The target was a subtilisin inhibitor domain-containing protein, with this sequence: MPLSTFAAVATLLAVAAPAHHDSSLTLTLRDDAGRIASVTLDCGPAGGSHPQHDRACQTLDSVDGDFDRLPQEQLLCPMIYAPVTATATGHWHARPVGFSRSYPNQCSANAGTASVFDFS

The starting binder was a nanobody of 123 residues: EVQLVESGGGVVQPGGSLRLSCAASGFTFSNAASYWYRQAAGIERELIASISFDGSTTYVDSVKGRFTISRDNSENTMYLQMNSLRAEDTGLYYCAATVIFDDPEDTRVKIYWGQGTLVTVSS

Backbone model:
Amino acid sequence: MPLSTFAAVATLLAVAAPAHHDSSLTLTLRDDAGRIASVTLDCGPAGGSHPQHDRACQTLDSVDGDFDRLPQEQLLCPMIYAPVTATATGHWHARPVGFSRSYPNQCSANAGTASVFDFS
Amino acid sequence: EVQLVESGGGVVQPGGSLRLSCAASGFTFSNAASYWYRQAAGIERELIASISFDGSTTYVDSVKGRFTISRDNSENTMYLQMNSLRAEDTGLYYCAATVIFDDPEDTRVKIYWGQGTLVTVSS
């Protein structure tokens, strides 16, 4: 009789402990009616509920998580006043993050944050 | 005025436990992302645990399974339960918070730090 019964210990390495992320952020957009859209953005490795978390993490990596240094894009935004306030809280690596800025509309918020806040 | 005040540090033997507290005034932890940091001699201050607005927690690998971050919003206090302490856990422990102040005309986000509480793990 073969004694090849060792396969049962090939245990759950594939379902390992919850993933570690070097950085975890909560991003919010609030409009002038008080409606809030919120996502989580995890980086290193990328994850969270942000619909474009891979791209957002690459962008934030390029500025070491400094939201004030996000590249500004030259977009032709409509001249529509529908203000939004963008906030970021959490940590980037070992550094706590606090960011808040208001924009005249969502297009301007995307242009001003390299689309890191493009999730509503 | 915002303040964060740590307490609960002390001297403990290896394998022992401590619970650190961080009492907040001037904001509520329900409006904050909150953190525990540690600084050992000759080392940069390191993030060891965090708790987000929704109660989600993160830990660095060196403390995972031994430390638990939590908060009690009714007492406006954040905690770090430290079990199975080791000599390398010796250091100055800080709480910190990223706080949202949501005024009708201006939303501001500010970061605050406590002064630290010393934990010494020695035989």

The site consisted mostly of target strands, covering Ser24 to Arg30, Ile36, Thr85 to Thr89, and Gly98 to Ser100, together with a loop from Gly90 to Val97. Numbering is sequential along each chain, not an antibody scheme. All structures, and every gain, loss or tie in binding, were computed rather than measured. Each trial made one mutation in the baseline, the best binder up to that point.

The first trial examined Tyr35Asn in CDR1. The tyrosine hydrogen-bonded to the backbone of target Gly90 and lay against Gly90, His91 and Pro96. Predicted binding was greatly diminished. The variant could not be placed reliably on the target, perhaps because asparagine was too short to replace the ring and its hydroxyl.

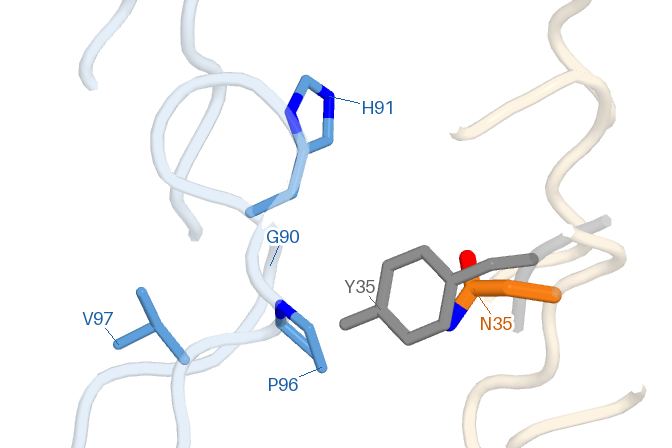
Tyr35Asn near target Gly90, His91, Pro96 and Val97, with the old side chain gray, the new one orange and target residues blue. Here and below, any dashes link polar atoms that lie close in one sampled model; a bond that most other predictions lack is treated as absent in the text.

Ile111Leu altered a CDR3 residue that rested on target Pro96, Val97 and Gly98. With it, the nanobody was expected to bind far less avidly. No dependable complex emerged. Since leucine matches isoleucine in size but branches differently, shape probably mattered here.

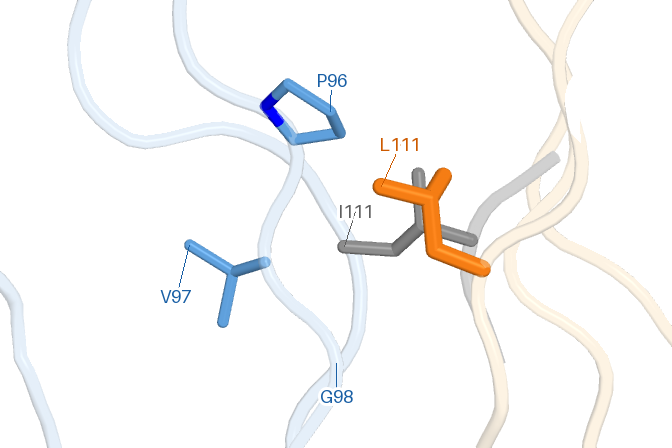
Ile111Leu beside target Pro96, Val97 and Gly98.

Thr58Glu replaced a CDR2 threonine that only grazed target His91. Of baseline and variant, neither was the better predicted binder. Glutamate hydrogen-bonded to target Ser24 and His91, while binder Leu47 lost contact with target Ala94. Such bonds may merely replace bonds to water, and the mutation was not kept.

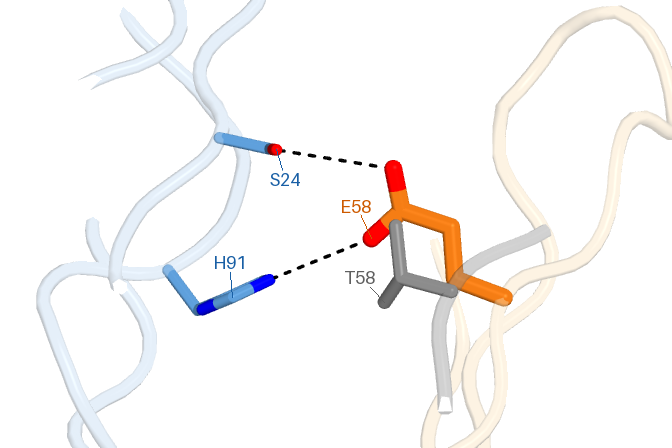
Thr58Glu with target Ser24 and His91.

Next came Ile100Thr in CDR3, where isoleucine leaned on target Thr89. The computed verdict was a badly impaired binder. Its position on the target was uncertain, suggesting that this baseline needed a longer side chain here.

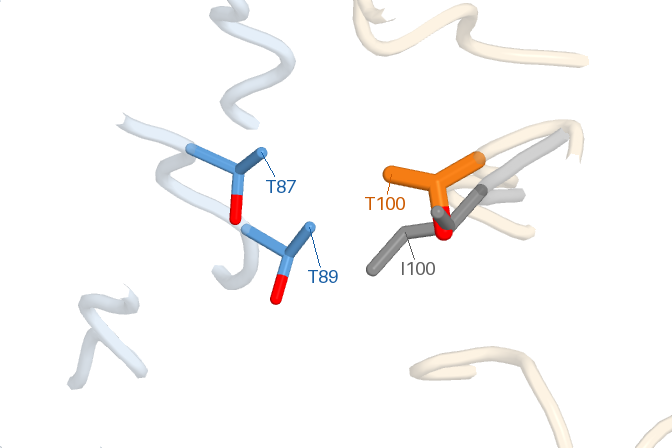
Ile100Thr near target Thr87 and Thr89, with the variant superposed on the earlier design's pose.

Thr98Leu changed a CDR3 residue that touched target Thr89 and hydrogen-bonded to the backbone of target Val97. Modelled binding deteriorated sharply. No trustworthy arrangement was found. Leucine's side chain cannot make that bond and may also have been too bulky.

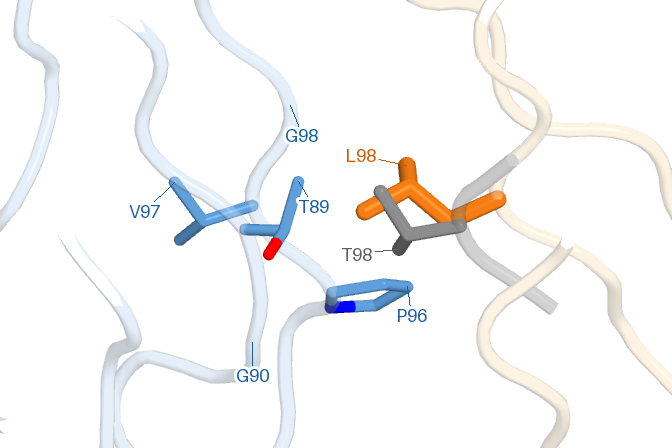
Thr98Leu among target Thr89, Gly90, Pro96, Val97 and Gly98.

Thr107Trp, also in CDR3, replaced a threonine that contacted target Thr85, hydrogen-bonded to Arg30 and made a backbone hydrogen bond to Ser100. The variant was predicted to underperform the baseline. Its contacts could not be assigned reliably, but a large indole may have fitted poorly so close to the target strands.

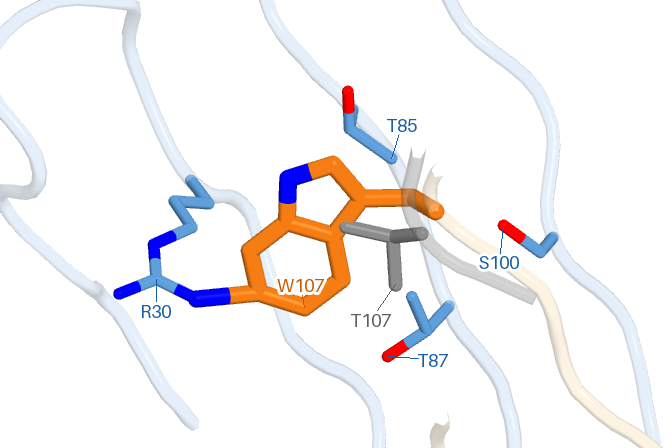
Thr107Trp near target Arg30, Thr85, Thr87 and Ser100.

The next trial examined Ile111Val, shortening the side chain over target Pro96, Val97 and Gly98 by one carbon. Computed binding was much reduced, again without a credible complex. Keeping isoleucine's branch point was evidently not enough, so length probably counted too. The starting design remained the baseline.

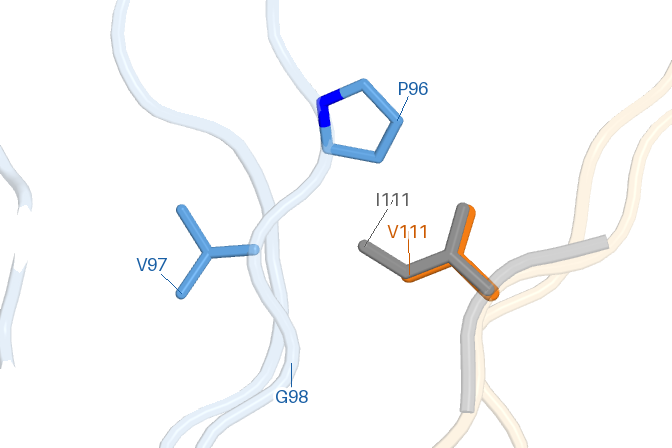
Ile111Val beside target Pro96, Val97 and Gly98.

Asp102Trp exchanged a CDR3 aspartate that formed a salt bridge with target Arg30. With this mutation, the nanobody was expected to bind far more avidly. Tryptophan spread across target Thr28, Arg30, Ile36 and Thr87. Threonine methyl groups and arginine's carbon chain offer nonpolar surface, and covering it probably outweighed the lost charge pair. This variant became the baseline.

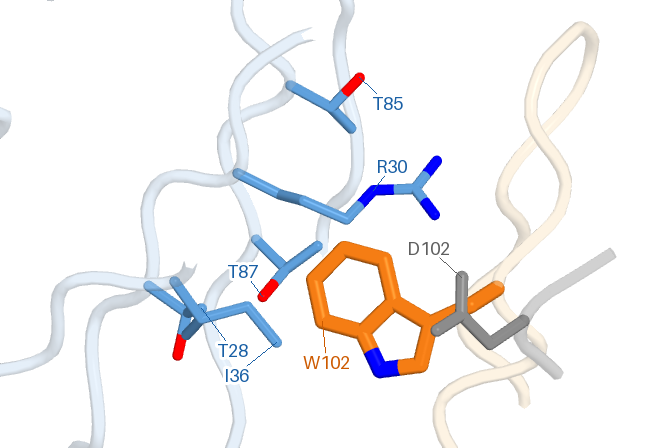
Asp102Trp with target Thr28, Arg30, Ile36, Thr85 and Thr87.

Tyr35His returned to the CDR1 tyrosine, which now touched target Gly90 and Pro96 and still bonded to the Gly90 backbone. Of the two designs, the better predicted binder was the baseline. Histidine met target Gly90 and His91, and binder Ala33 gained contact with target Thr89, but the hydrogen bond and Pro96 contact disappeared. Like asparagine, histidine probably lacked tyrosine's reach.

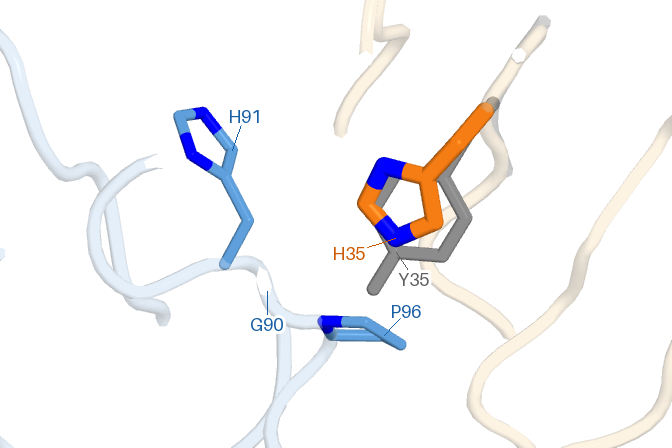
Tyr35His near target Gly90, His91 and Pro96.

Phe53Arg followed, at a CDR2 ring that sat against target Thr89. The computed verdict was an improved binder, and the mutation was carried forward. Arginine made no persistent contact with the target, so the contacts did not explain the gain.

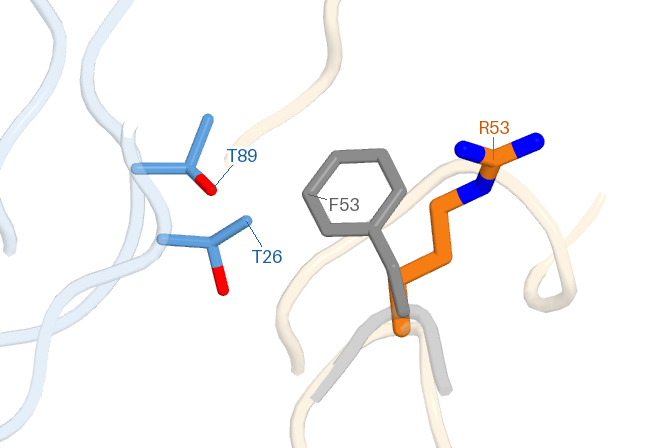
Phe53Arg with target Thr26 and Thr89.

Ala33Trp enlarged a CDR1 residue that scarcely reached target Thr89 and Gly90. Modelled binding improved over the baseline. Tryptophan covered target Ser24, Leu25, Thr89, Gly90 and His91 and hydrogen-bonded to Thr26. It likely filled space that alanine had left empty, with its ring nitrogen supplying a polar anchor. Trp33 joined Arg53 and Trp102 in the baseline.

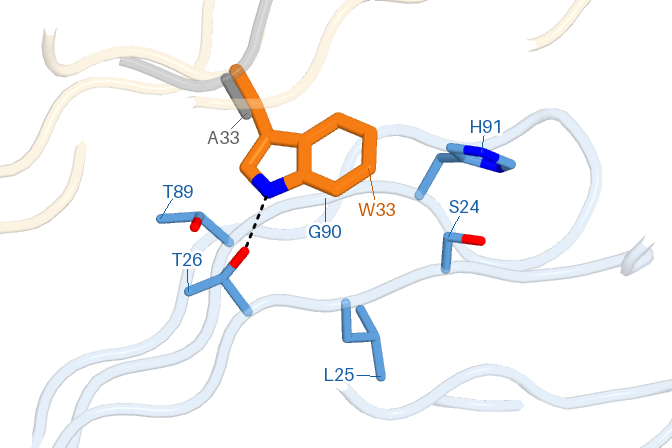
Ala33Trp among target Ser24, Leu25, Thr26, Thr89, Gly90 and His91.

Val109Asn changed a CDR3 valine nestled among target Thr87, Gly98, Phe99 and Ser100. The variant was predicted to fall far short of the baseline. Asparagine held no lasting contact, and binder Thr107 lost both its contact with target Thr85 and its backbone bond to Ser100. New contacts from binder Trp102 and Lys110 did not compensate. A polar amide was probably ill suited to this snug spot.

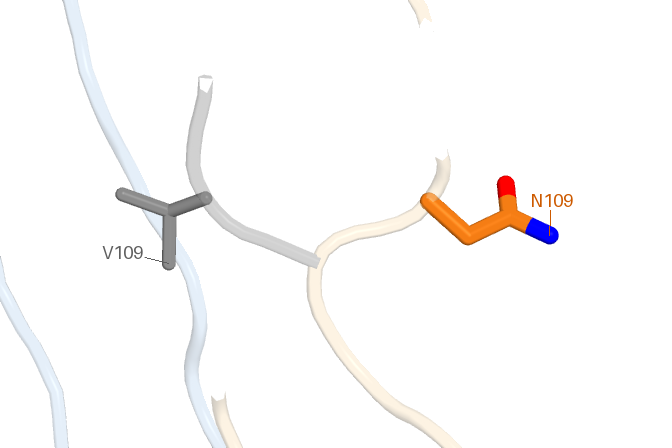
Val109Asn, with the earlier binder superposed on the variant's pose.

Ile111Tyr was examined in a baseline whose isoleucine touched only target Pro96. Predicted binding was diminished. Tyrosine contacted target Pro96, Val97 and Gly98 and hydrogen-bonded to the backbones of Pro96 and Gly98, but the binder's framework Trp113 lost its hold on Pro96. As with leucine and valine, isoleucine's particular shape seemed hard to replace, even with added contacts.

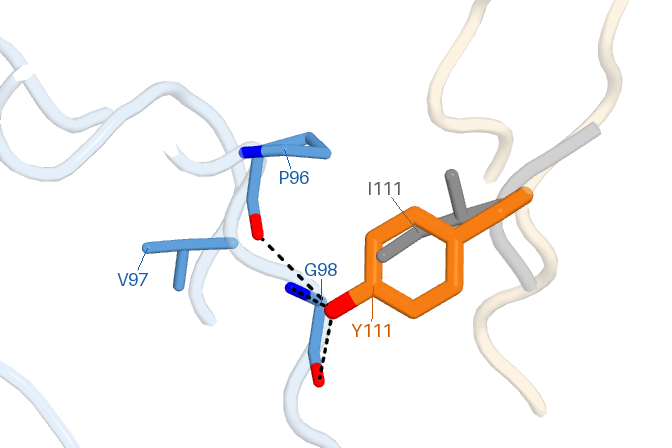
Ile111Tyr beside target Pro96, Val97 and Gly98.

Ile100Glu put a charge where isoleucine still leaned on target Thr89. With it, the nanobody was expected to bind much as before, and the baseline stood. Glutamate touched target Thr87 and Thr89 and hydrogen-bonded to Thr87, while binder Tyr35 and Ile111 regained contact with target His91 and Val97, respectively. Its longer chain may have preserved packing that threonine could not, although threonine had been tried in an earlier baseline.

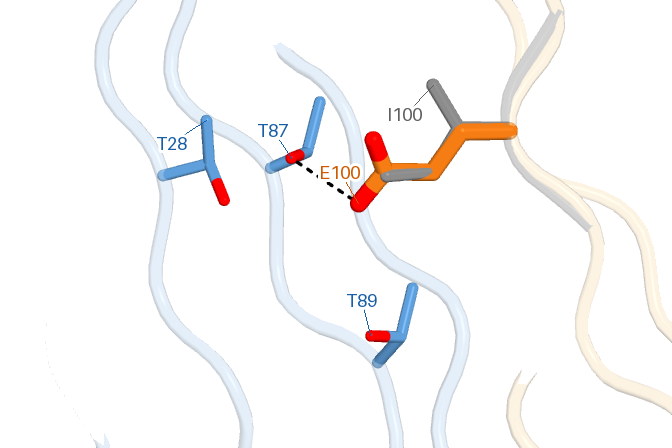
Ile100Glu near target Thr28, Thr87 and Thr89.

Pro104Ala altered a CDR3 proline with no consistent target contact. The computed verdict was an equivalent binder, so proline stayed. Alanine brushed target Arg30, binder Ile111 gained contact with target Gly98, and binder Trp102 lost contact with target Thr87. The loop apparently did not depend on proline's rigidity.

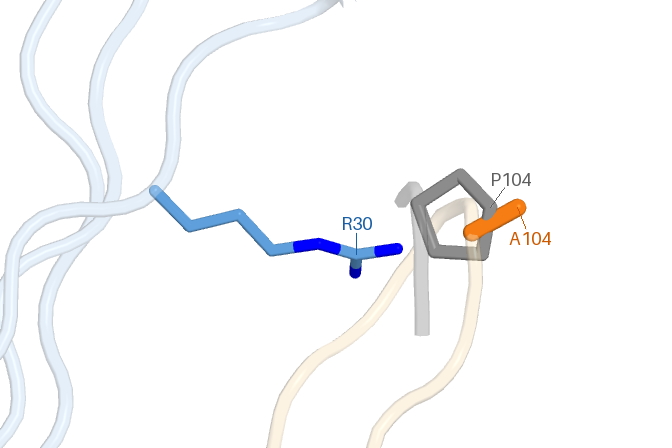
Pro104Ala with target Arg30.

Val109Met lengthened the side chain seated among target Thr87, Gly98, Phe99 and Ser100. Modelled binding deteriorated steeply against the baseline. Methionine kept the last three contacts but traded Thr87 for Thr89, a shift that hardly explained so large a loss. Together with the asparagine result, this suggested a need for a side chain both compact and nonpolar.

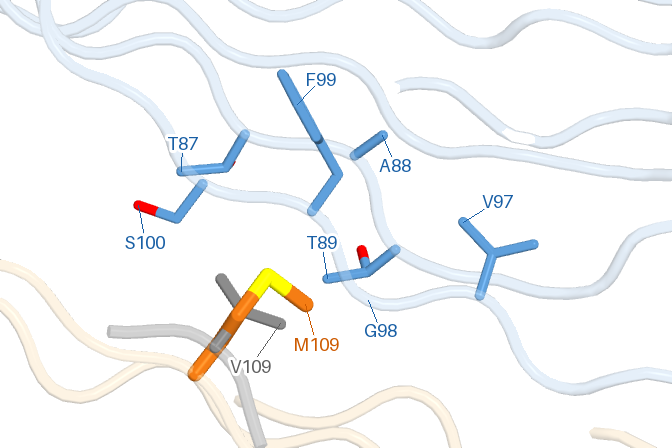
Val109Met among target Thr87, Thr89, Gly98, Phe99 and Ser100.

The best design of the series carried Ala33Trp, Phe53Arg and Asp102Trp. It had a confidently modelled interface and was predicted to bind far better than the start. Its sequence was: EVQLVESGGGVVQPGGSLRLSCAASGFTFSNAWSYWYRQAAGIERELIASISRDGSTTYVDSVKGRFTISRDNSENTMYLQMNSLRAEDTGLYYCAATVIFWDPEDTRVKIYWGQGTLVTVSS

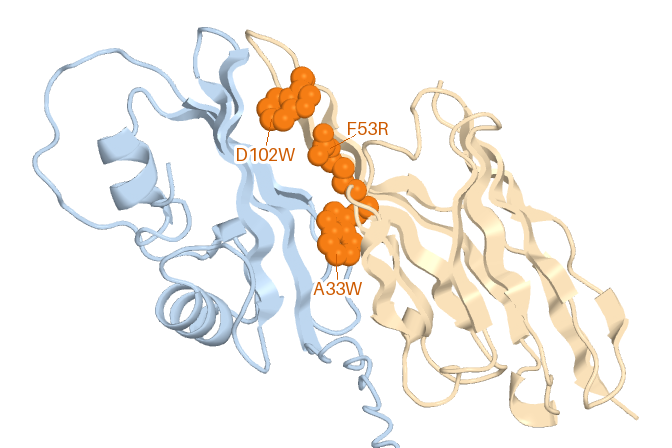
The whole final complex, with the target pale blue, the binder pale orange and the side chains that differ from the start as orange spheres.

For this target, the predictions favored large aromatic side chains at two binder positions: Trp102 over the target patch of Thr28, Arg30, Ile36 and Thr87, and Trp33 spanning target Ser24 to Thr26 and Thr89 to His91. They also preferred arginine to phenylalanine at binder position 53, for reasons the contacts left open.

Elsewhere they favored a close fit. Binder Tyr35 reached the backbone of target Gly90, compact nonpolar Val109 sat on target Gly98 to Ser100, and Ile111 lay against target Pro96. Small threonines suited binder positions 98 and 107, while framework Tyr37, Leu47 and Trp113 lined the target loop but were never varied. Binder positions 58 and 104 accepted the changes tried, as did position 100 with glutamate, without predicted gain. The predictions argued against shortening binder Tyr35, placing threonine at 100, adding bulk at 98 or 107, making 109 polar or longer, and replacing Ile111 even with a close relative.